# Shaping a minibinder against molybdopterin synthase

Let's begin with a tryptophan. It sits on a strand of our target, the molybdopterin synthase catalytic subunit from Planctomycetota, where it forms a nonpolar patch with a proline and a methionine, bordered by charged side chains.

The target sequence: MSPHHLVQLTDDAIDCVPLMAWIADPDVGAHAWFLGVTRRTTGDRVTQLLSYEAHRPMATQELRRLASEAIKRFELTKLVIVHRLGEVPVGEASVALGCSSPHRKQSFAALPWIMDQLKTDVPIWKRETFTDGSTQWMHPNESPSAPSHSSELDSDEPDLRISN

Our starting minibinder, 94 residues long: QSIKEFKAHKQRESEREKEAMFKEYDELLEQLKEAKEKGESEEKIKEIEDKPEEVEKRYRPFKRYTRKMFKKIDAQEKMEEEREEGGGGGEENN

The predicted pose of the binder on its target:
């Protein structure tokens, strides 16, 4: 584990309190946090929950690489990235992203960049379930894959969009 | 024939390529695990450790490309639906 970043994939609800304590440092003058939270509405439809799957070994490595790059690019003191997998109900967080730095501009600049890179590069997929019972993968290139090896989120059925 | 059929074809194609890369990555991780369990030299283990990273370097541009491609396809599909049905917007939750 790096003394400068903490990255985690978890099946549990994200507990932010210990994470917020972890990024503190006597030489830090700013903390900044972003929480990605499941909203009740998506366009005209009502969302019941989001489901997240990942290729866990590669996703973990990509998160570590992203964290190291972000720390160097924005001169952060510490950085936390935690992504929840499985079902995330309305009102609960799927991702907690926090950083600390001597001055606020460093941390403020880092958050949107990190989220953009996370969505672009990390093999984590999102499926939306609506209150009418229908489901949809949110992006075509993020359709369900075959079960990953040592980690399983295969309790939900894959979408028909998976190629044979 | 249609943008929907084109999209479905591209989805199947990109899924096959993704699955092949993940299979390769998982096999390399297993090779590394076995080498460590057998007590292979540190030099040999270092040679194997670089191979999963090579797959990661291929996956990132693949994901970036397919994400951009499907955003473009989705925008085109939405424009065609708006000409037929009078529109409606989907937005990403979270």
């Amino acid at each position: 584990m790096s003394p400068h970043h903490l990255v985690q994939l978890t099946d549990d609800a994200i507990d932010c309190v210990p994470l917020m304590a972890w990024i503190a440092d006597p030489d830090v003058g700013a903390h900044a946090w972003f929480l990605g939270v499941t909203r009740r509405t998506t366009g005209d439809r009502v969302t019941q929950l989001l489901s997240y799957e990942a290729h866990r070994p590669m996703a973990t490595q990509e998160l570590r690489r992203l964290a190291s790059e972000a720390i160097k690019r924005f001169e952060l003191t510490k950085l936390v990235i935690v992504h929840r997998l499985g079902e995330v109900p309305v009102g609960e967080a799927s991702v907690a992203l926090g950083c600390s730095s001597p001055h606020r501009k460093q941390s403020f600049a880092a958050l949107p960049w990190i989220m953009d890179q996370l969505k672009t590069d990390v093999p984590i997929w999102k499926r939306e379930t609506f209150t009418d019972g229908s489901t949809q993968w949110m992006h075509p290139n993020e359709s369900p894959s075959a079960p990953s090896h040592s980690s399983e989120l295969d309790s939900d059925e894959p979408d028909l969009r998976i190629s044979n | 024939q249609s943008i929907k059929e084109f999209k479905a074809h591209k989805q199947r194609e990109s899924e096959r390529e993704k699955e092949a890369m993940f299979k390769e990555y998982d096999e390399l991780l297993e090779q590394l695990k076995e080498a460590k369990e057998k007590g292979e030299s540190e030099e040999k283990i270092k040679e194997i450790e670089d191979k999963p990273e090579e797959v990661e370097k291929r996956y990132r541009p693949f994901k970036r490309y397919t994400r951009k491609m499907f955003k473009k396809i989705d925008a085109q599909e939405k424009m065609e639906e708006e000409r037929e049905e009078g529109g409606g917007g989907g937005e990403e939750n979270n």

Every structure and binding change here is a computational prediction, not an experimental observation.

The binder's first helix lays Phe22 against that tryptophan, the target's Trp125, with Tyr25 close by. Its second helix brings in Tyr59, Arg60 and Lys63, and its tail reaches the target's Arg39, Lys119 and Lys126. Each trial mutates the binder and is compared with the best design so far, which we'll call the working design.

## Arg60 to Tyr

We change Arg60 to Tyr in the second helix, and predicted binding is greatly reduced. The arginine forms a salt bridge with the target's Glu62 and touches Asp121, though the target's positive Arg65 is near. The variant cannot be placed reliably, plausibly because neutral tyrosine gives up that bridge.

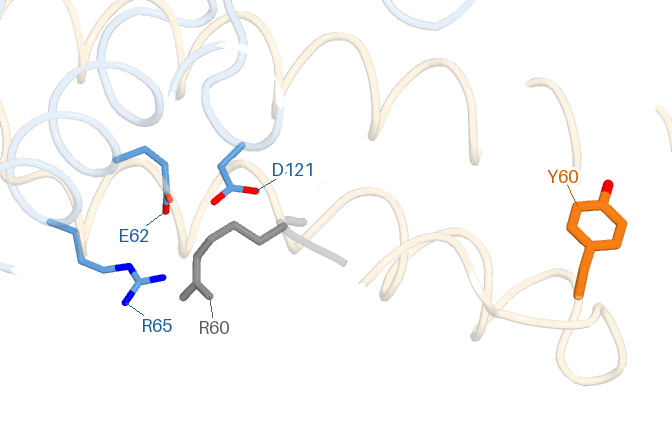
Arg60 to Tyr overlaid on the earlier pose, with the old side chain gray, the new one orange, and target Glu62, Arg65 and Asp121 blue. Dashes in these pictures mark polar contacts in a single prediction; a bond that most other predictions lack is treated as absent in the text.

## Tyr25 to Phe

Tyr25 to Phe, in the first helix, is expected to reduce affinity sharply. The tyrosine rests against the target's His55, Pro57 and Met58. Only a hydroxyl is removed, yet the binder's position becomes uncertain, and those contacts don't tell us why.

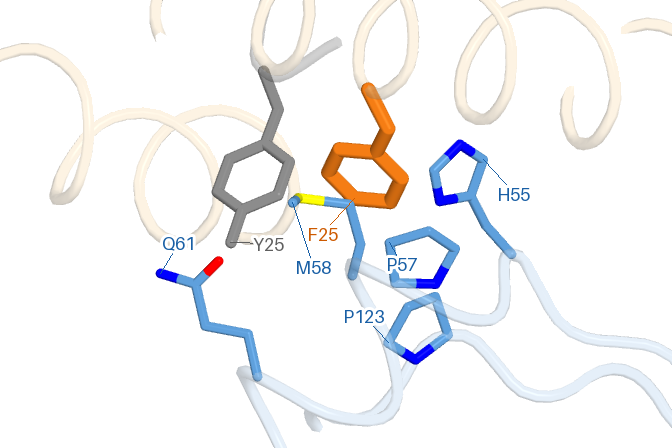
Tyr25 to Phe, beside target His55, Pro57 and Met58.

## Arg16 to Lys, Tyr59 to Met, Arg60 to Val, Glu92 to Ser

Together, Arg16 to Lys, Tyr59 to Met, Arg60 to Val and Glu92 to Ser are predicted to be very harmful. They remove a ring from the target's Met58 and Pro123, along with the charges that pair with its Glu62, Lys119 and Lys126. No dependable complex emerges, and any of these losses could be responsible.

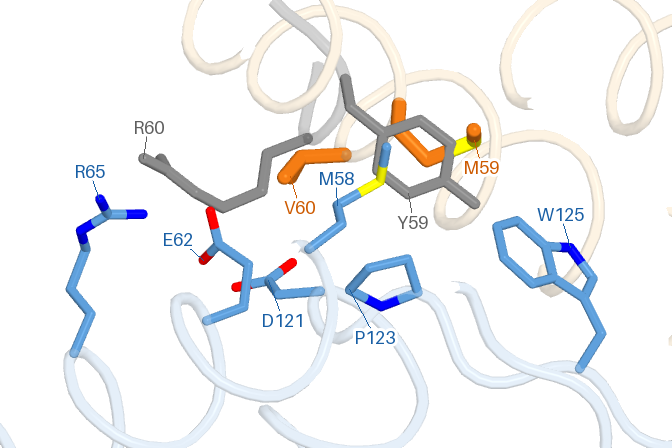
Tyr59 to Met and Arg60 to Val, near target Met58, Glu62 and Pro123.

## Glu15 to Asp, Lys63 to Arg, Arg67 to Tyr, Asp74 to Tyr

With Glu15 to Asp, Lys63 to Arg, Arg67 to Tyr and Asp74 to Tyr, predicted binding falls steeply. Lys63 hydrogen bonds to the target backbone at Lys119 and Val122, and Glu15 to the target's Ser143. Arginine's broader tip may fit that backbone poorly, but with four mutations and no trustworthy structure, that is a guess.

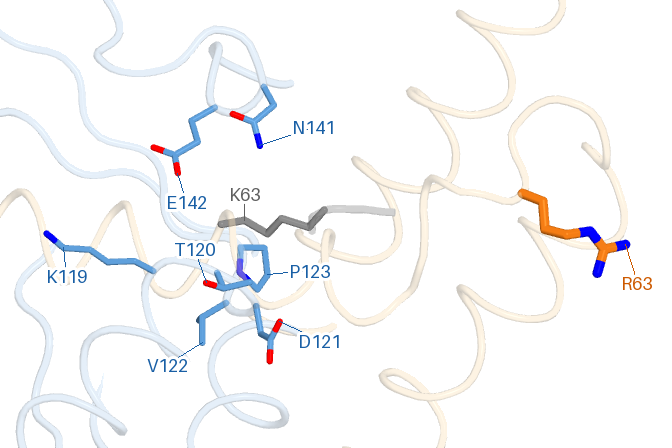
Lys63 to Arg on the earlier pose, near target Lys119, Thr120 and Val122.

## Tyr59 to Phe

Tyr59 to Phe, in the second helix, is expected to enhance affinity. The ring keeps the target's Met58 and Pro123 and now meets Trp125. The binder shifts, bringing its Lys63 against the target's Pro123 and Trp125 too. This nonpolar patch probably accommodates a ring more easily without a hydroxyl. We carry Phe59 forward.

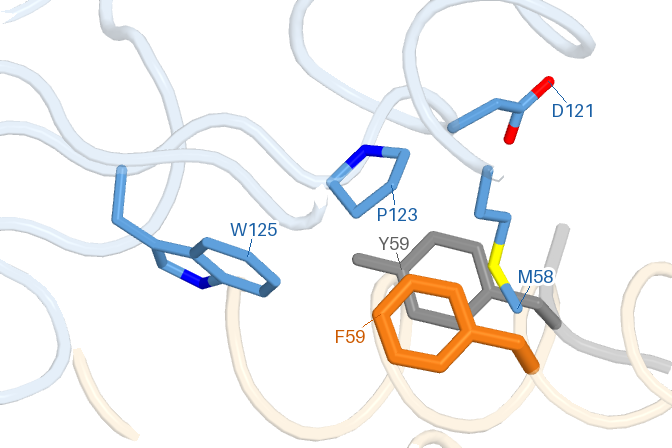
Tyr59 to Phe, among target Met58, Pro123 and Trp125.

## Glu56 to Arg

When we change Glu56 to Arg, predicted binding is essentially unchanged. This second-helix glutamate lies near a like charge, the target's Glu62. Arginine forms a salt bridge there and touches Met58 and Gln61, but approaches the target's Arg65, perhaps trading one repulsion for another. The working design keeps Glu56.

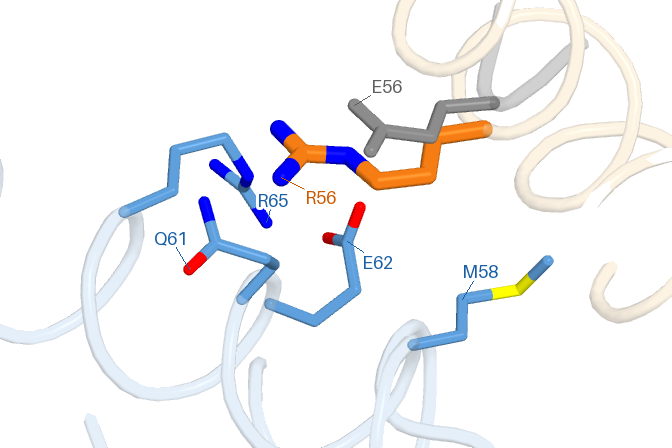
Glu56 to Arg on the new pose, with target Met58, Gln61, Glu62 and Arg65.

## Gln11 to Lys, Phe59 to Tyr, Phe70 to Met, Asp74 to Lys

Gln11 to Lys, Phe59 to Tyr, Phe70 to Met and Asp74 to Lys are expected to reduce affinity greatly. Position 59 loses the target's Trp125, and Lys63 no longer nestles against the target's Val122, Pro123 and Trp125. That fits a preference for phenylalanine, although the other mutations, which make no lasting contact, may contribute.

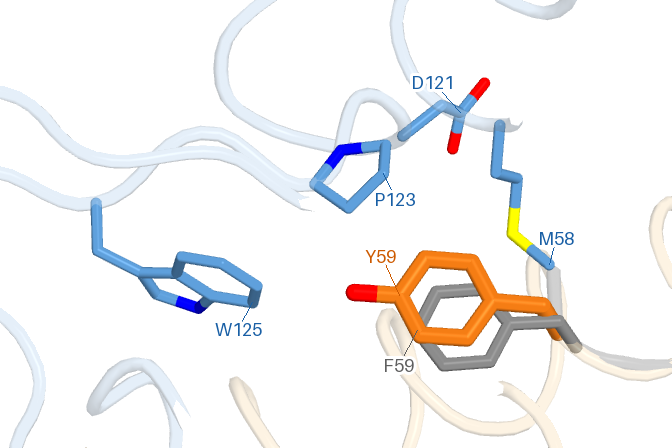
Phe59 to Tyr on the new pose, with target Met58, Pro123 and Trp125.

## Gln11 to Lys, Phe22 to Tyr, Glu54 to Gln, Asp74 to Lys

This trial combines Gln11 to Lys, Phe22 to Tyr, Glu54 to Gln and Asp74 to Lys, and predicted binding is much reduced. Of these residues only Phe22 consistently touches the target, at His55, Met58, Pro123 and Trp125. Burying a hydroxyl there may be costly, but the variant has no reliable placement and the mutation isn't isolated.

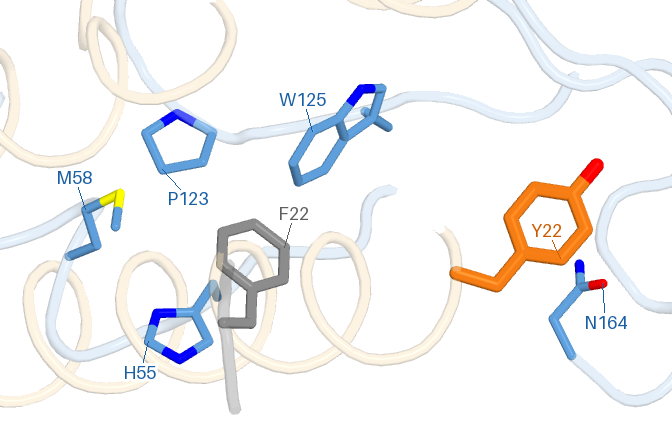
Phe22 to Tyr on the earlier pose, among target His55, Met58, Pro123 and Trp125.

## Arg60 to Met

Arg60 to Met is predicted to be very harmful. Methionine preserves much of arginine's reach but cannot form the salt bridge to the target's Glu62. As with tyrosine, the complex becomes uncertain, which suggests that the charge matters.

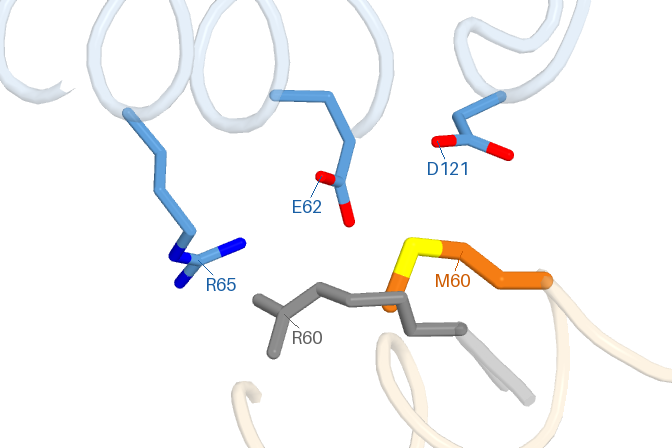
Arg60 to Met, beside target Glu62, Arg65 and Asp121.

## Lys7 to Trp, Glu19 to Asn, Phe22 to Asn, Glu56 to Asp

Now take Lys7 to Trp, Glu19 to Asn, Phe22 to Asn and Glu56 to Asp: predicted binding drops sharply. No convincing arrangement is found. The likeliest culprit is position 22, where a small polar amide replaces the ring covering the target's Met58, Pro123 and Trp125.

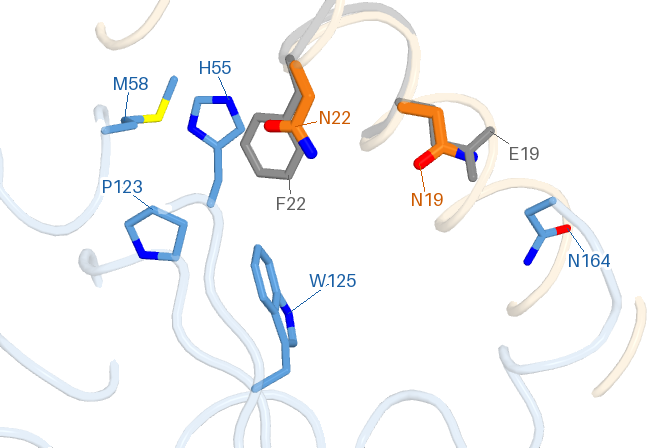
Phe22 to Asn and Glu19 to Asn on the earlier pose, near target Met58 and Trp125.

## Tyr25 to Leu

Changing Tyr25 to Leu is expected to reduce affinity severely. Leucine is hydrophobic but lacks the flat ring that lies on the target's His55, Pro57 and Met58, and the binder finds no clear position. Since phenylalanine also suffers, both ring and hydroxyl may count.

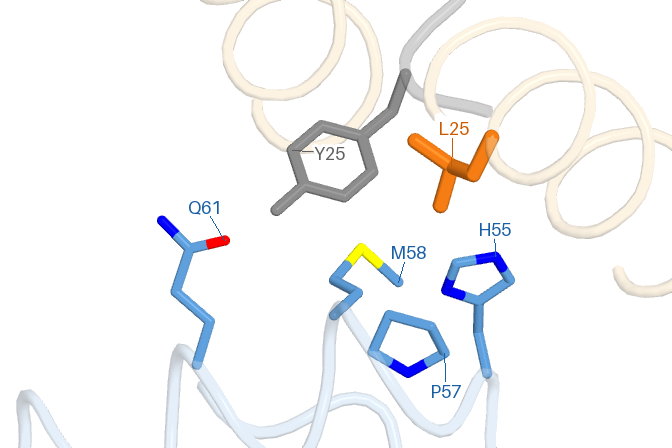
Tyr25 to Leu, beside target His55, Pro57 and Met58.

## Lys18 to Glu

Lys18 to Glu, in the first helix, is predicted to be harmless, with no real gain. The lysine leans on the target's Trp125, whereas the glutamate makes no lasting contact and the binder sits differently. That contact seems dispensable, but the working design stays as it is.

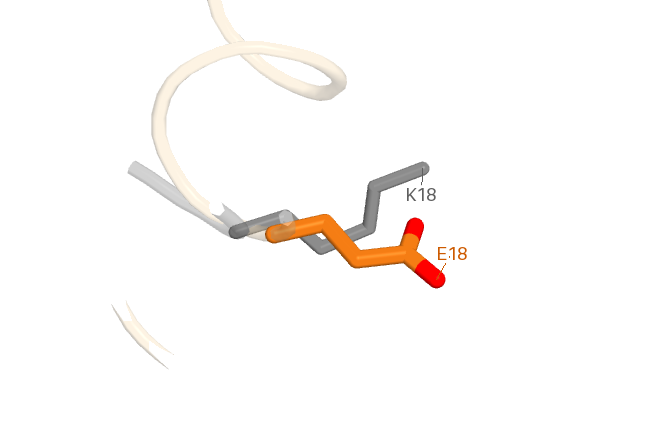
Lys18 to Glu on the new pose, with no target residue near enough to draw.

## Gln11 to Arg, Tyr25 to Met, Asp26 to Leu, Phe70 to Ile

After Gln11 to Arg, Tyr25 to Met, Asp26 to Leu and Phe70 to Ile, predicted binding is far weaker. The target's His55 loses both the Tyr25 ring and its hydrogen bond partner, Asp26. Either loss might explain why the complex is poorly defined.

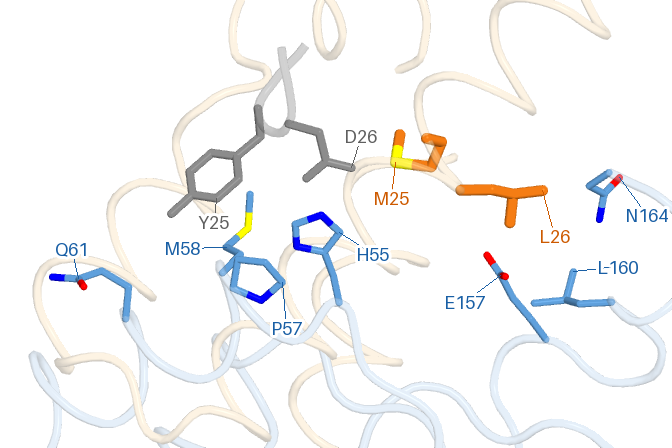
Tyr25 to Met and Asp26 to Leu on the earlier pose, near target His55 and Pro57.

## Glu82 to Ala

Glu82 to Ala leaves predicted binding about the same. The binder shifts, but neither side chain engages the target from this spot late in the second helix. We keep Glu82.

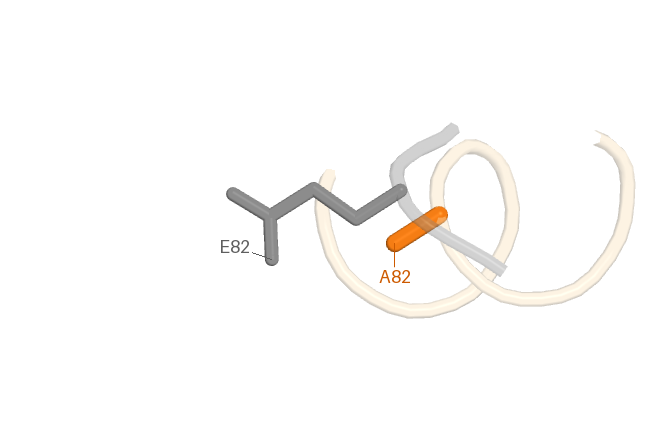
Glu82 to Ala on the new pose, with no target residue within drawing range.

## Glu56 to Arg, Tyr65 to Lys, Arg67 to Met, Lys72 to Val

With Glu56 to Arg, Tyr65 to Lys, Arg67 to Met and Lys72 to Val, predicted binding is improved. Arg56 again meets the target's Met58 and Gln61 and pairs with Glu62, now without crowding Arg65. Position 67 leaves the target's Lys119 for Thr120 and Pro140, possibly easing repulsion between positive charges.

Positions 65 and 72 stay off the interface. Elsewhere, Glu91 settles against the target's Arg39, while Lys63 gives up the target's Pro123 and Trp125. Arg56 alone is predicted to be neutral, so the credit goes to the combination, and all four mutations enter the working design.

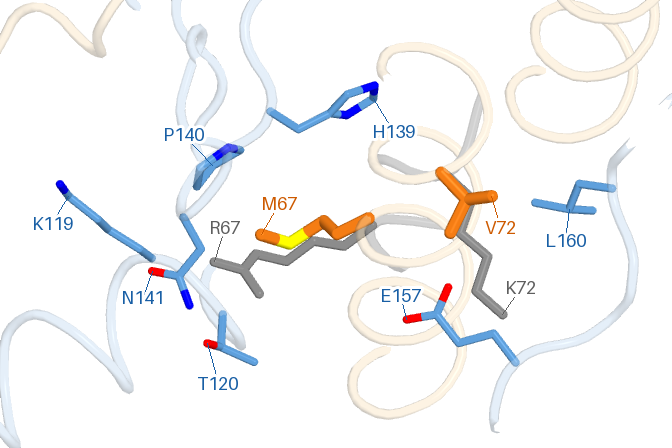
Arg67 to Met and Lys72 to Val, with target Lys119, Thr120 and Pro140.

## Ile3 to Ser, Tyr25 to Phe, Gly89 to Asn, Gly90 to Tyr

Ile3 to Ser, Tyr25 to Phe, Gly89 to Asn and Gly90 to Tyr are predicted to be harmful. Phe25 keeps the tyrosine's partners and adds the target's Gln61, but the tail's Glu91 and Glu92 lose their hold on the target's Arg39, and Arg56 nears the target's Arg65. The tail may need its flexible glycines, though the missing hydroxyl is also suspect.

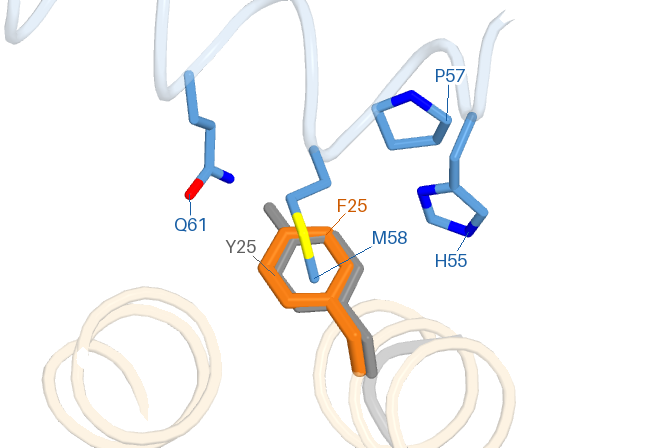
Tyr25 to Phe on the new pose, with target His55, Pro57, Met58 and Gln61.

## Phe22 to Arg, Arg56 to Glu, Ile73 to Tyr, Glu92 to Arg

Combining Phe22 to Arg, Arg56 to Glu, Ile73 to Tyr and Glu92 to Arg is expected to reduce affinity greatly. The variant can't be positioned with confidence. In the old arrangement, Arg22 would bring charge into the nonpolar patch, Glu56 would face the target's Glu62, and Arg92 its Lys119 and Lys126, all plausibly unfavorable.

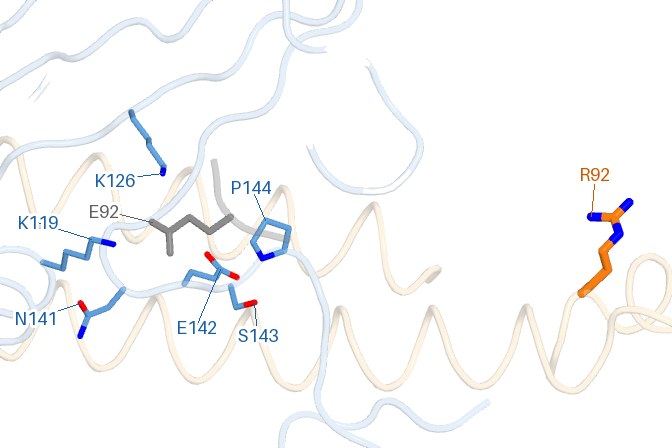
Glu92 to Arg on the earlier pose, near target Lys119 and Lys126.

## Gln1 to Trp, Ser2 to Trp, Arg56 to Val, Met67 to Tyr

With Gln1 to Trp, Ser2 to Trp, Arg56 to Val and Met67 to Tyr, predicted binding is strongly reduced. The binder adopts a different pose. Val56 touches the target's Met58 and Glu62 without a salt bridge, while Tyr67 leaves the target's Thr120 and Pro140 and only grazes Ser145. Both losses may matter, and the tryptophans add no lasting contact.

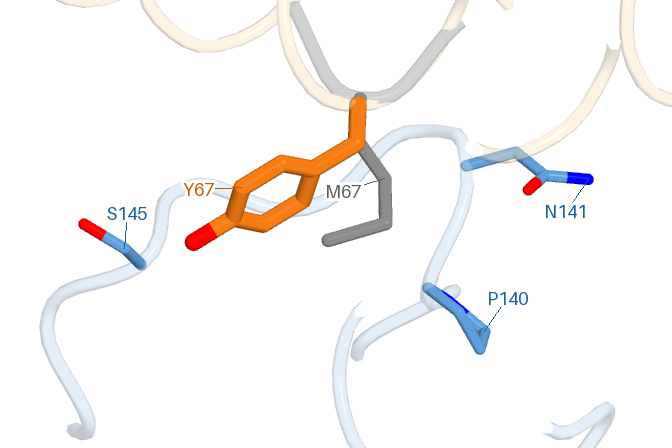
Met67 to Tyr on the new pose, near target Pro140, Asn141 and Ser145.

## What this target wants from a binder

The best design carries Tyr59 to Phe, Glu56 to Arg, Tyr65 to Lys, Arg67 to Met and Lys72 to Val. Its interface is modelled with confidence, and its predicted binding is greatly improved over the start.

Its sequence: QSIKEFKAHKQRESEREKEAMFKEYDELLEQLKEAKEKGESEEKIKEIEDKPEEVRKRFRPFKRKTMKMFKVIDAQEKMEEEREEGGGGGEENN

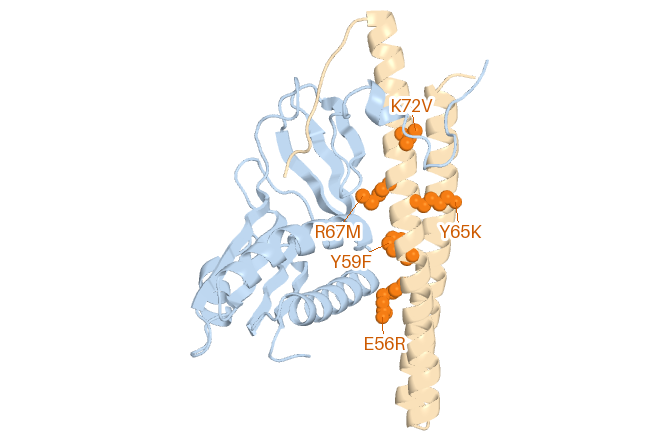
The final complex, with the target pale blue, the binder pale orange and the side chains that differ from the start as orange spheres.

The predictions favor an aromatic center: phenylalanines at binder positions 22 and 59 over the target's Met58, Pro123 and Trp125, and tyrosine at 25 against its His55, Pro57 and Met58. Next door, binder Asp26 hydrogen bonds to that histidine.

Around this center they favor complementary charges. Binder Arg60 and Arg56 pair with the target's Glu62, and binder Arg64 with the target's Asp121. The binder's Lys63 bonds to the target backbone, and its uncharged Met67 lies on the target's Thr120 and Pro140. In the tail, Glu91 and Glu92 meet the target's Arg39, Lys119 and Lys126, while the binder's Asn93 and Asn94 add hydrogen bonds. The evidence is firmest at 25, 59 and 60, since support for the rest comes from grouped mutations or modelled contacts alone.

The predictions argue against replacing Tyr25, neutralizing Arg60 or restoring the hydroxyl at 59. More tentatively, they disfavor polar groups at 22 and changes to the tail's glycines or its negative charge.